A binder to this site on the Phyllobacterium type III secretion protein YscO faces a mixed chemical problem: it must cover a largely helical surface of alanine, methionine, leucine and tyrosine while accommodating the aspartates and arginine among them. The binder here is a nanobody, numbered sequentially rather than by an antibody convention. All structures and binding effects are computed, not measured, and may be mistaken.

Target sequence: MSQEKNLKKLMELRKLRTRLAEEASIRQQNAEKAAAMAVNLAADRIVQNDESRINRETAMYEQMSTGLLGRQALDDYQDALSALTYQAAHLQQMEEQAKVKLLEEAEKAREKAAEHLSKLRQHDKLELLLEKQGGKKDKRAGLMTELEDEDQQRPAASPVQKGL

Starting nanobody: QVQLQESGGGLVQAGGSLRLSCAASRSSYIILSTNWYRQPPGMQRELVATIIGGVVTDYADSVKGRFTISRDRARNTVYLQMNSLKPEDTGVYYCNAEVVFRSSPSLEEYWGQGTQVTVSS

The predicted pose of the binder on its target:
């Protein structure tokens, strides 16, 4: 196979890699948007619950303060306070989980966007090589070496630790 | 799972009395509120009475002074005592409860199947 046929096959491979990276970036952007919506929904549920909880607690406290209560009423009151406390804690936990998820999806979105940009730059280098065909063989040989080095470095990702 | 079972409905003359019961299944949950709704023939369901935390009661204006909601904790049952009944009180009465499970503390709402109350003139 001629060296020109090999360059065209590399061009096709890089086009495919660029398209796949673009699709992955778009999917991850959509996942980030969905996670952001989940945070907003969780925050809204906390606001609605706080208004209802305060009203119910106030009404129950006023009734407790103004009357003699038997053991059953005291037990029911304490159970209701526990239920309101458990519900509030649950909603806070759900919001925290949604915020953690958003941070994770936002980081993945940045990583996929960077991968897409990297593939786009590699494709542009090969396209430049093919546009200069016919007259500059020494320059094409230099670019070919650089392209091959870039392809061999694909698995060398540097993990970055993110503090939580 | 919360199961609510209404009972005590029936036919009664105007000026009469009925006592409705809403028995809740025994399970690992806390009842925050119990509510009585009614649906008159051909009309929308409306709130009639509520009890929150076993201590706070509230009533629709149309039944104030005639209806009393109460709770028996030992039987896990809420009652609606209906006195001085009027033909306009006719309808299907539904029990509704808001509960929290200790294992999954989300506020959940449950409904009974309803009991018919008919007040003849």
């Amino acid at each position: 196979m001629s060296q020109e046929k090999n360059l065209k096959k590399l061009m096709e491979l890089r086009k495919l890699r660029t398209r796949l990276a673009e699709e992955a970036s778009i999917r991850q952007q959509n996942a980030e948007k969905a996670a952001a919506m989940a945070v907003n929904l969780a925050a809204d549920r906390i606001v609605q619950n706080d208004e209802s909880r305060i009203n119910r607690e106030t009404a129950m406290y006023e009734q407790m303060s103004t009357g003699l209560l038997g053991r059953q009423a005291l037990d029911d009151y304490q159970d209701a306070l526990s239920a309101l406390t458990y519900q509030a804690a649950h909603l806070q936990q759900m919001e925290e989980q949604a915020k953690v998820k958003l941070l994770e999806e936002a980081e993945k979105a940045r990583e996929k966007a960077a991968e897409h940009l990297s593939k786009l730059r590699q494709h542009d280098k090969l396209e430049l090589l093919l546009e200069k065909q016919g007259g500059k063989k020494d320059k094409r040989a230099g670019l070919m070496t650089e392209l091959e080095d870039e392809d061999q470095q694909r698995p060398a990702a540097s993990p970055v630790q993110k503090g939580l | 799972q919360v199961q609510l079972q209404e009972s005590g409905g029936g036919l009664v003359q105007a000026g009469g009395s009925l006592r409705l019961s809403c028995a809740a299944s025994r399970s690992s949950y806390i009842i925050l509120s119990t509510n009585w709704y009614r649906q008159p023939p051909g009309m929308q369901r409306e709130l009639v009475a509520t009890i929150i935390g076993g201590v706070v009661t509230d009533y629709a204006d149309s039944v104030k002074g005639r209806f009393t909601i109460s709770r028996d904790r030992a039987r896990n049952t809420v009652y609606l005592q209906m006195n001085s009944l009027k033909p306009e009180d006719t309808g299907v009465y539904y029990c509704n409860a808001e509960v929290v499970f200790r294992s999954s503390p989300s506020l959940e709402e449950y409904w009974g199947q309803g009991t018919q109350v008919t007040v003849s003139s």

In the starting model, all three CDR loops meet the target. The binder's framework also contributes salt bridges, from Arg71 to target Asp76 and from Arg73 to target Asp76 and Asp79. Each trial modifies the best design so far, the incumbent, and is compared with it.

Trial 1 makes V55Q+L107V. In CDR2, Val55 rests against target Met60 and Ala73, while Leu107 in CDR3 contacts target Gln87 and hydrogen-bonds to it through the backbone. Applied to this binder, the pair is predicted to be detrimental to binding and is dropped. No reliable pose emerges, but a polar amide may suit the nonpolar patch less well than valine.

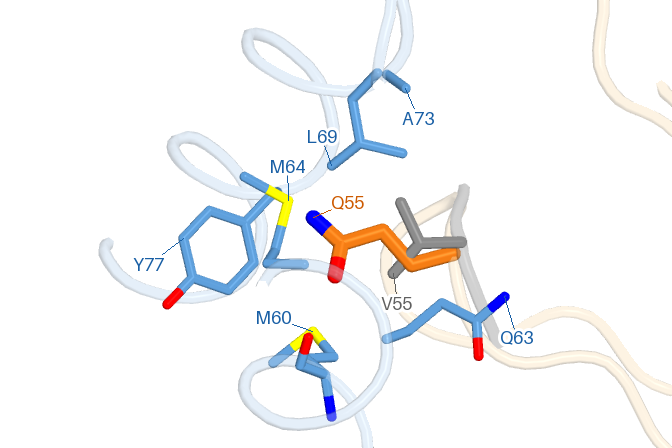
V55Q is overlaid on the incumbent's pose near target Met60, Leu69 and Ala73, with the old side chain gray, the new one orange and target residues blue. Each close-up shows one of several predicted models, with close polar atoms joined by dashes; the description keeps to bonds found in a majority of the models.

Trial 2, V55L+E98D, revisits Val55 and also replaces CDR3 Glu98, which forms a salt bridge with target Arg56. It probably impairs binding severely. The complex cannot be placed with confidence. Aspartate keeps the charge but may fall short of the arginine, although leucine could also crowd its surroundings.

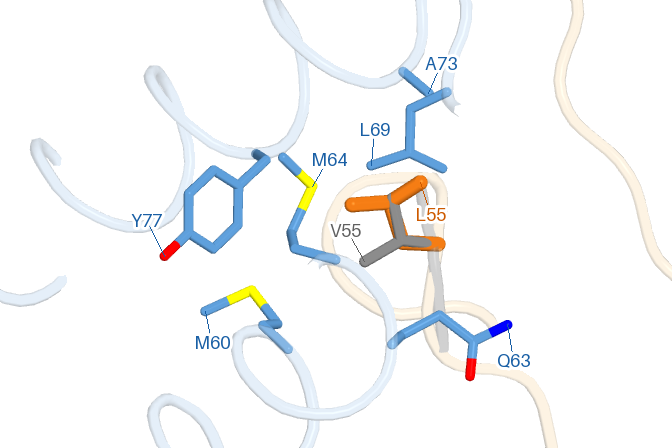
V55L is overlaid on the incumbent's pose beside target Met60, Leu69 and Ala73.

Trial 3 introduces V56A+S104A. Val56 in CDR2 touches target Ala59 and Met60, whereas Ser104 in CDR3 has no steady partner. The model says the interface stays about as strong, so the incumbent remains. Ala56 keeps both contacts and Ala104 finds none, while binder Leu32 gains target Ala83 and binder Ile52 gains Met60. A methyl group appears sufficient at position 56.

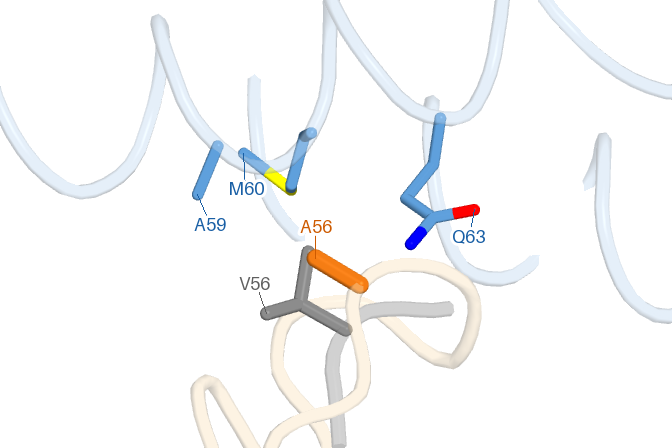
V56A is shown with target Ala59, Met60 and Gln63.

Trial 4, E98L+S106E, replaces the partner of target Arg56 together with CDR3 Ser106, which lies against target His90. The combination is predicted to be highly detrimental to binding. It yields no dependable pose. Leucine cannot form the salt bridge, a plausible cause, though the new charge at 106 may contribute.

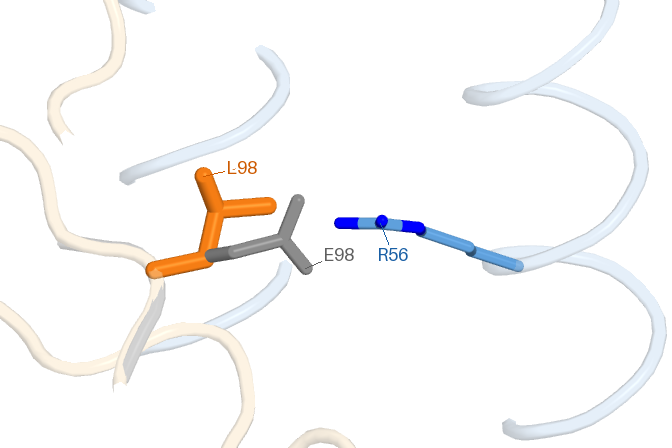
E98L is superimposed on the incumbent's pose next to target Arg56.

Trial 5 applies I30R+L32D in CDR1, where Ile30 contacts target Asp79, Ala83 and Tyr86, and Leu32 covers target Ala80 and Leu84. These replacements probably impair binding greatly. The bound arrangement is unresolved, but burying charged groups against a mostly nonpolar helix face would likely be costly.

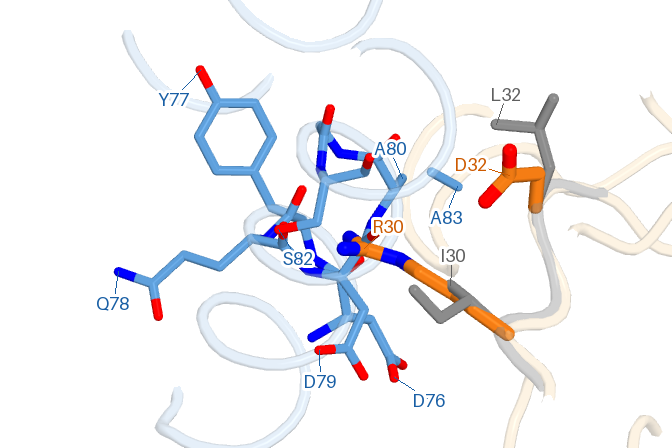
I30R+L32D is overlaid on the incumbent's pose along target Asp76 to Ala83.

Trial 6 makes G53F+S106Q. Gly53 in CDR2 shares a backbone hydrogen bond with target Tyr77, and Ser106 adjoins target His90. The model says the pair sharply weakens the interface, and offers no trustworthy pose. Backbones that approach this closely may leave no room for a phenyl ring.

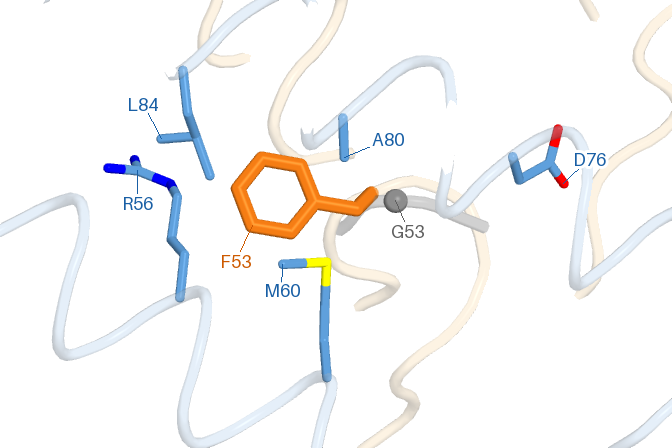
G53F is shown among target Met60, Asp76 and Ala80.

Trial 7, V56A+P105G, again trims the valine beside target Ala59 and Met60, and replaces CDR3 Pro105, which leans on target Tyr86. The pair is predicted to be beneficial for binding and is carried forward. Ala56 retains its contacts, while Gly105 only grazes target Tyr86, Gln87 and His90. Binder Ile52 gains Met60, and the backbone of binder Ser104 now hydrogen-bonds to His90. Since V56A was part of a neutral pair earlier, removing proline may help by letting CDR3 settle differently, though P105G is not tested alone.

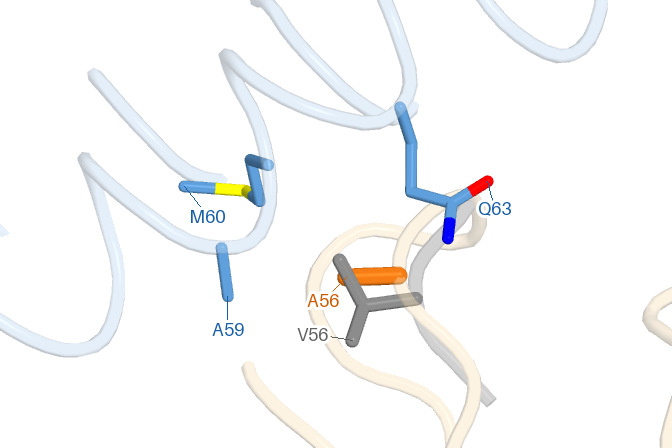
V56A is shown facing target Ala59, Met60 and Gln63.

Trial 8 introduces T57N+G105L. Thr57 in CDR2 only brushes target Gln63, and Gly105 is similarly loose against Tyr86, Gln87 and His90. The pair probably makes little difference to binding and is not retained. Asn57 stays marginal, while binder Leu105 and Val100 both gain contact with target Tyr86, without evident benefit. Tolerance of leucine suggests that glycine's particular flexibility is not required at 105.

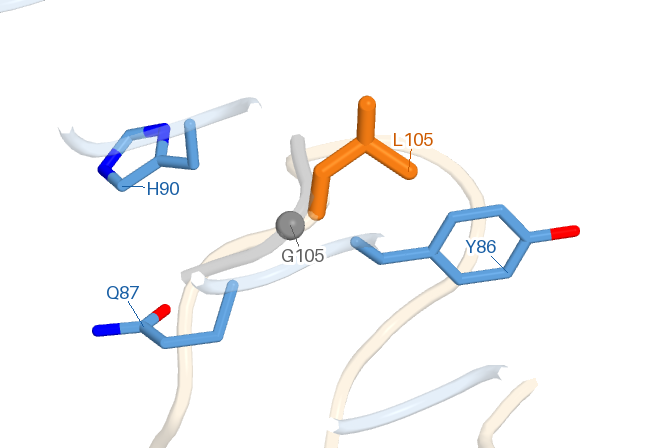
G105L is shown with target Tyr86, Gln87 and His90.

Trial 9, L32V+G53Q, shortens Leu32, now touching target Arg56, Ala80 and Leu84, and enlarges the glycine bonded to target Tyr77. The modelled interface is much weaker, with no well-defined pose. Valine may underfill its patch, glutamine may obstruct the backbone approach, or both.

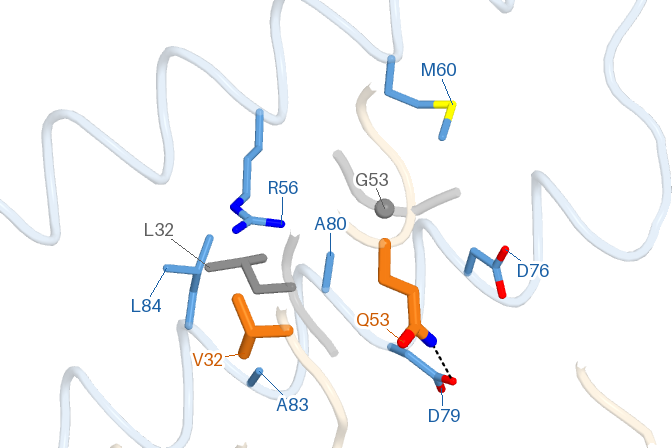
L32V+G53Q is shown near target Arg56, Asp76, Ala80 and Leu84.

Trial 10 makes G53S+G54N, replacing adjacent CDR2 glycines. The first bonds to target Tyr77 and the second skims target Asp76. The change is predicted to be strongly detrimental to binding, and new contacts cannot be assigned. Even serine may be too large at 53, or the loop may need backbone angles that favor glycine.

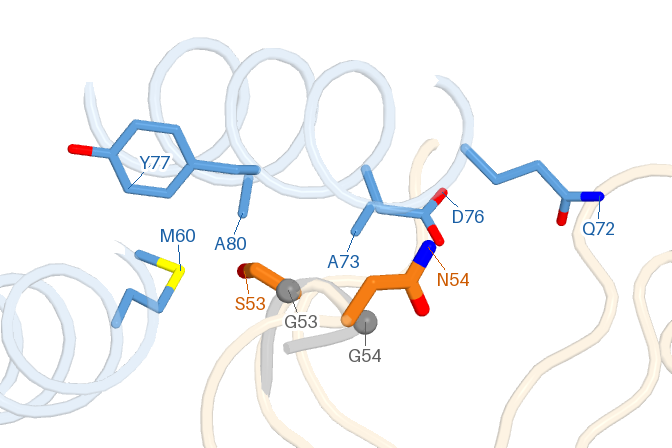
G53S+G54N is overlaid on the incumbent's pose near target Ala73, Asp76 and Tyr77.

Trial 11, E98Q+S106Y, alters the binder residues facing target Arg56 and His90. It probably impairs binding substantially, and the pose is uncertain. Glutamine has nearly the shape of glutamate without its charge, which points toward the lost salt bridge, but the bulky tyrosine is an alternative explanation.

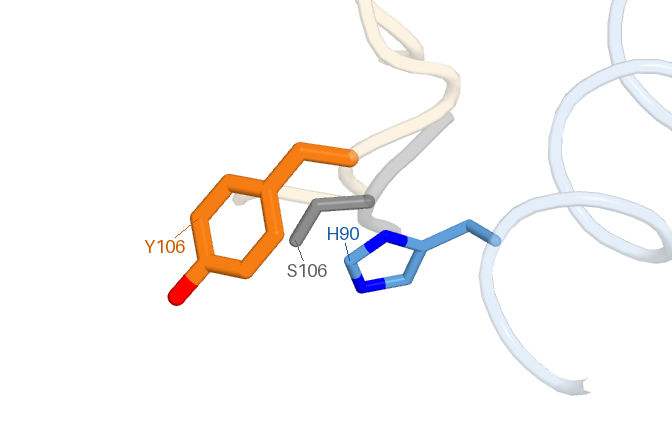
S106Y is shown beside target His90.

Trial 12 applies I30L+S104A. Ile30 lies against target Asp79, Ala83 and Tyr86, and the Ser104 backbone bonds to target His90. The model says the pair strengthens the interface, and the variant becomes the incumbent. Leu30 keeps its predecessor's contacts and adds target Ser82, while Ala104 loses the hydrogen bond and scarcely reaches His90. Binder Val55 gains target Leu69, and binder Val100 and Arg102 settle against Tyr86. Leucine, branching farther from the backbone, may fit the helix better, although neither replacement is isolated.

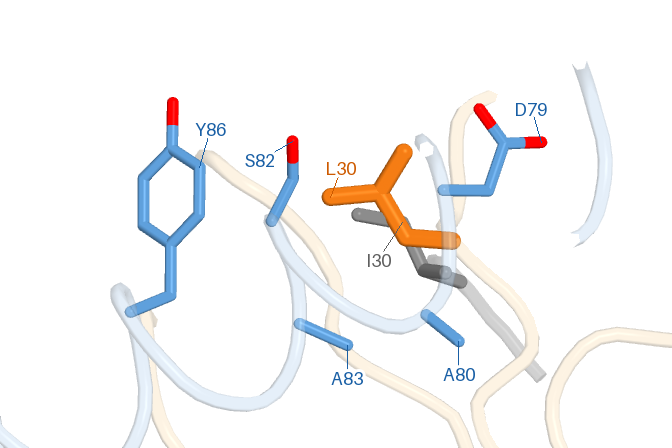
I30L is shown with target Asp79, Ser82, Ala83 and Tyr86.

Trial 13, E98Y+L107R, replaces the glutamate paired with target Arg56 and the leucine against target Gln87. Applied to the incumbent, it is predicted to be very detrimental to binding. No credible pose is found. The salt bridge is again forfeited, and an added positive charge may be unfavorable near Arg56.

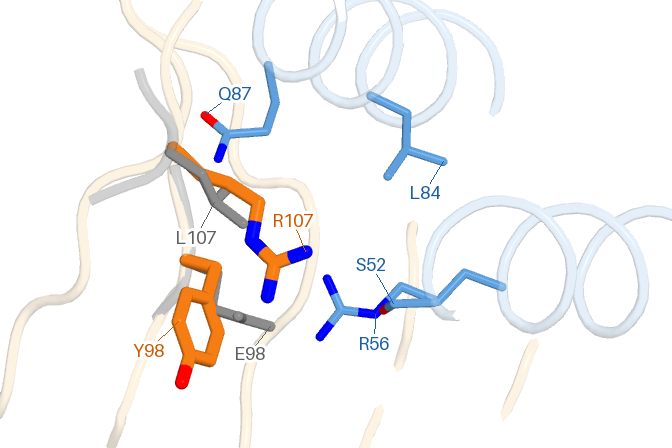
E98Y+L107R is superimposed on the incumbent's pose near target Arg56, Leu84 and Gln87.

Trial 14 makes I52L+A56L in CDR2, where Ile52 touches target Arg56 and Met60, and Ala56 touches target Ala59 and Met60. It probably leaves binding about the same and is not kept. Leu52 preserves both contacts, but Leu56 holds only Ala59. Binder Val55 gains target Met64, while binder Leu32 loses target Arg56. This region seems able to trade one nonpolar contact for another.

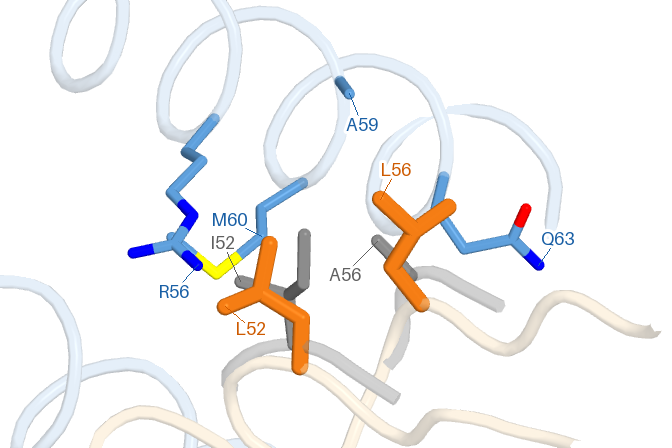
I52L+A56L is shown with target Arg56, Ala59, Met60 and Gln63.

Trial 15 introduces L30H+L107Y. Leu30 spans target Asp79, Ser82, Ala83 and Tyr86, and Leu107 still meets target Gln87. The model says the pair greatly weakens the interface. It gives no reliable geometry to explain why, though rigid, more polar rings may fit poorly where the leucines sit.

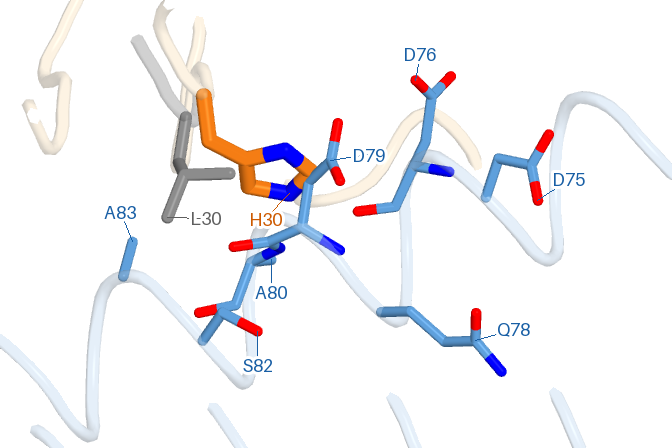
L30H is overlaid on the incumbent's pose near target Asp79, Ser82 and Ala83.

The best design overall comes from trial 12 and carries I30L+V56A+S104A+P105G. It is predicted to bind far better than the starting nanobody, with moderate confidence in the modelled interface. In this final model, binder Gly105 also shares a backbone hydrogen bond with target Gln87.

Final nanobody: QVQLQESGGGLVQAGGSLRLSCAASRSSYLILSTNWYRQPPGMQRELVATIIGGVATDYADSVKGRFTISRDRARNTVYLQMNSLKPEDTGVYYCNAEVVFRSAGSLEEYWGQGTQVTVSS

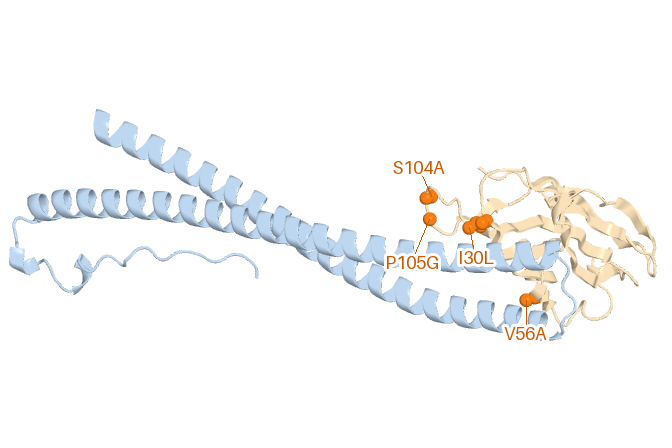
The final complex shows the target in pale blue and the binder in pale orange, with side chains that differ from the start as orange spheres.

Against this target, the predictions favor aliphatic side chains along the helical face, held in register by salt bridges and backbone hydrogen bonds. Binder Leu30 and Leu32 cover the stretch around target Ala80, Ala83 and Leu84, while binder Ile52, Val55 and Ala56 surround target Met60. Binder Glu98 pairs with target Arg56, and Gly53 bonds to the backbone of target Tyr77. Binder Arg71 and Arg73 meet the aspartates, and Val100 and Arg102 meet target Tyr86, although these four are never varied. Binder positions 52, 56, 57 and 104 tolerate the replacements tried, and 105 appears better without proline.

The predictions disfavor any replacement tried for Gly53 or Glu98, even a conservative one, as well as charged or polar residues at 30 and 32. Designs that shorten Leu32, enlarge Ser106, or alter Gly54, Val55 or Leu107 also fare worse. Because every replacement comes in a pair, these cautions are firmest at 53 and 98, where predicted binding falls sharply across several side chains and accompanying edits.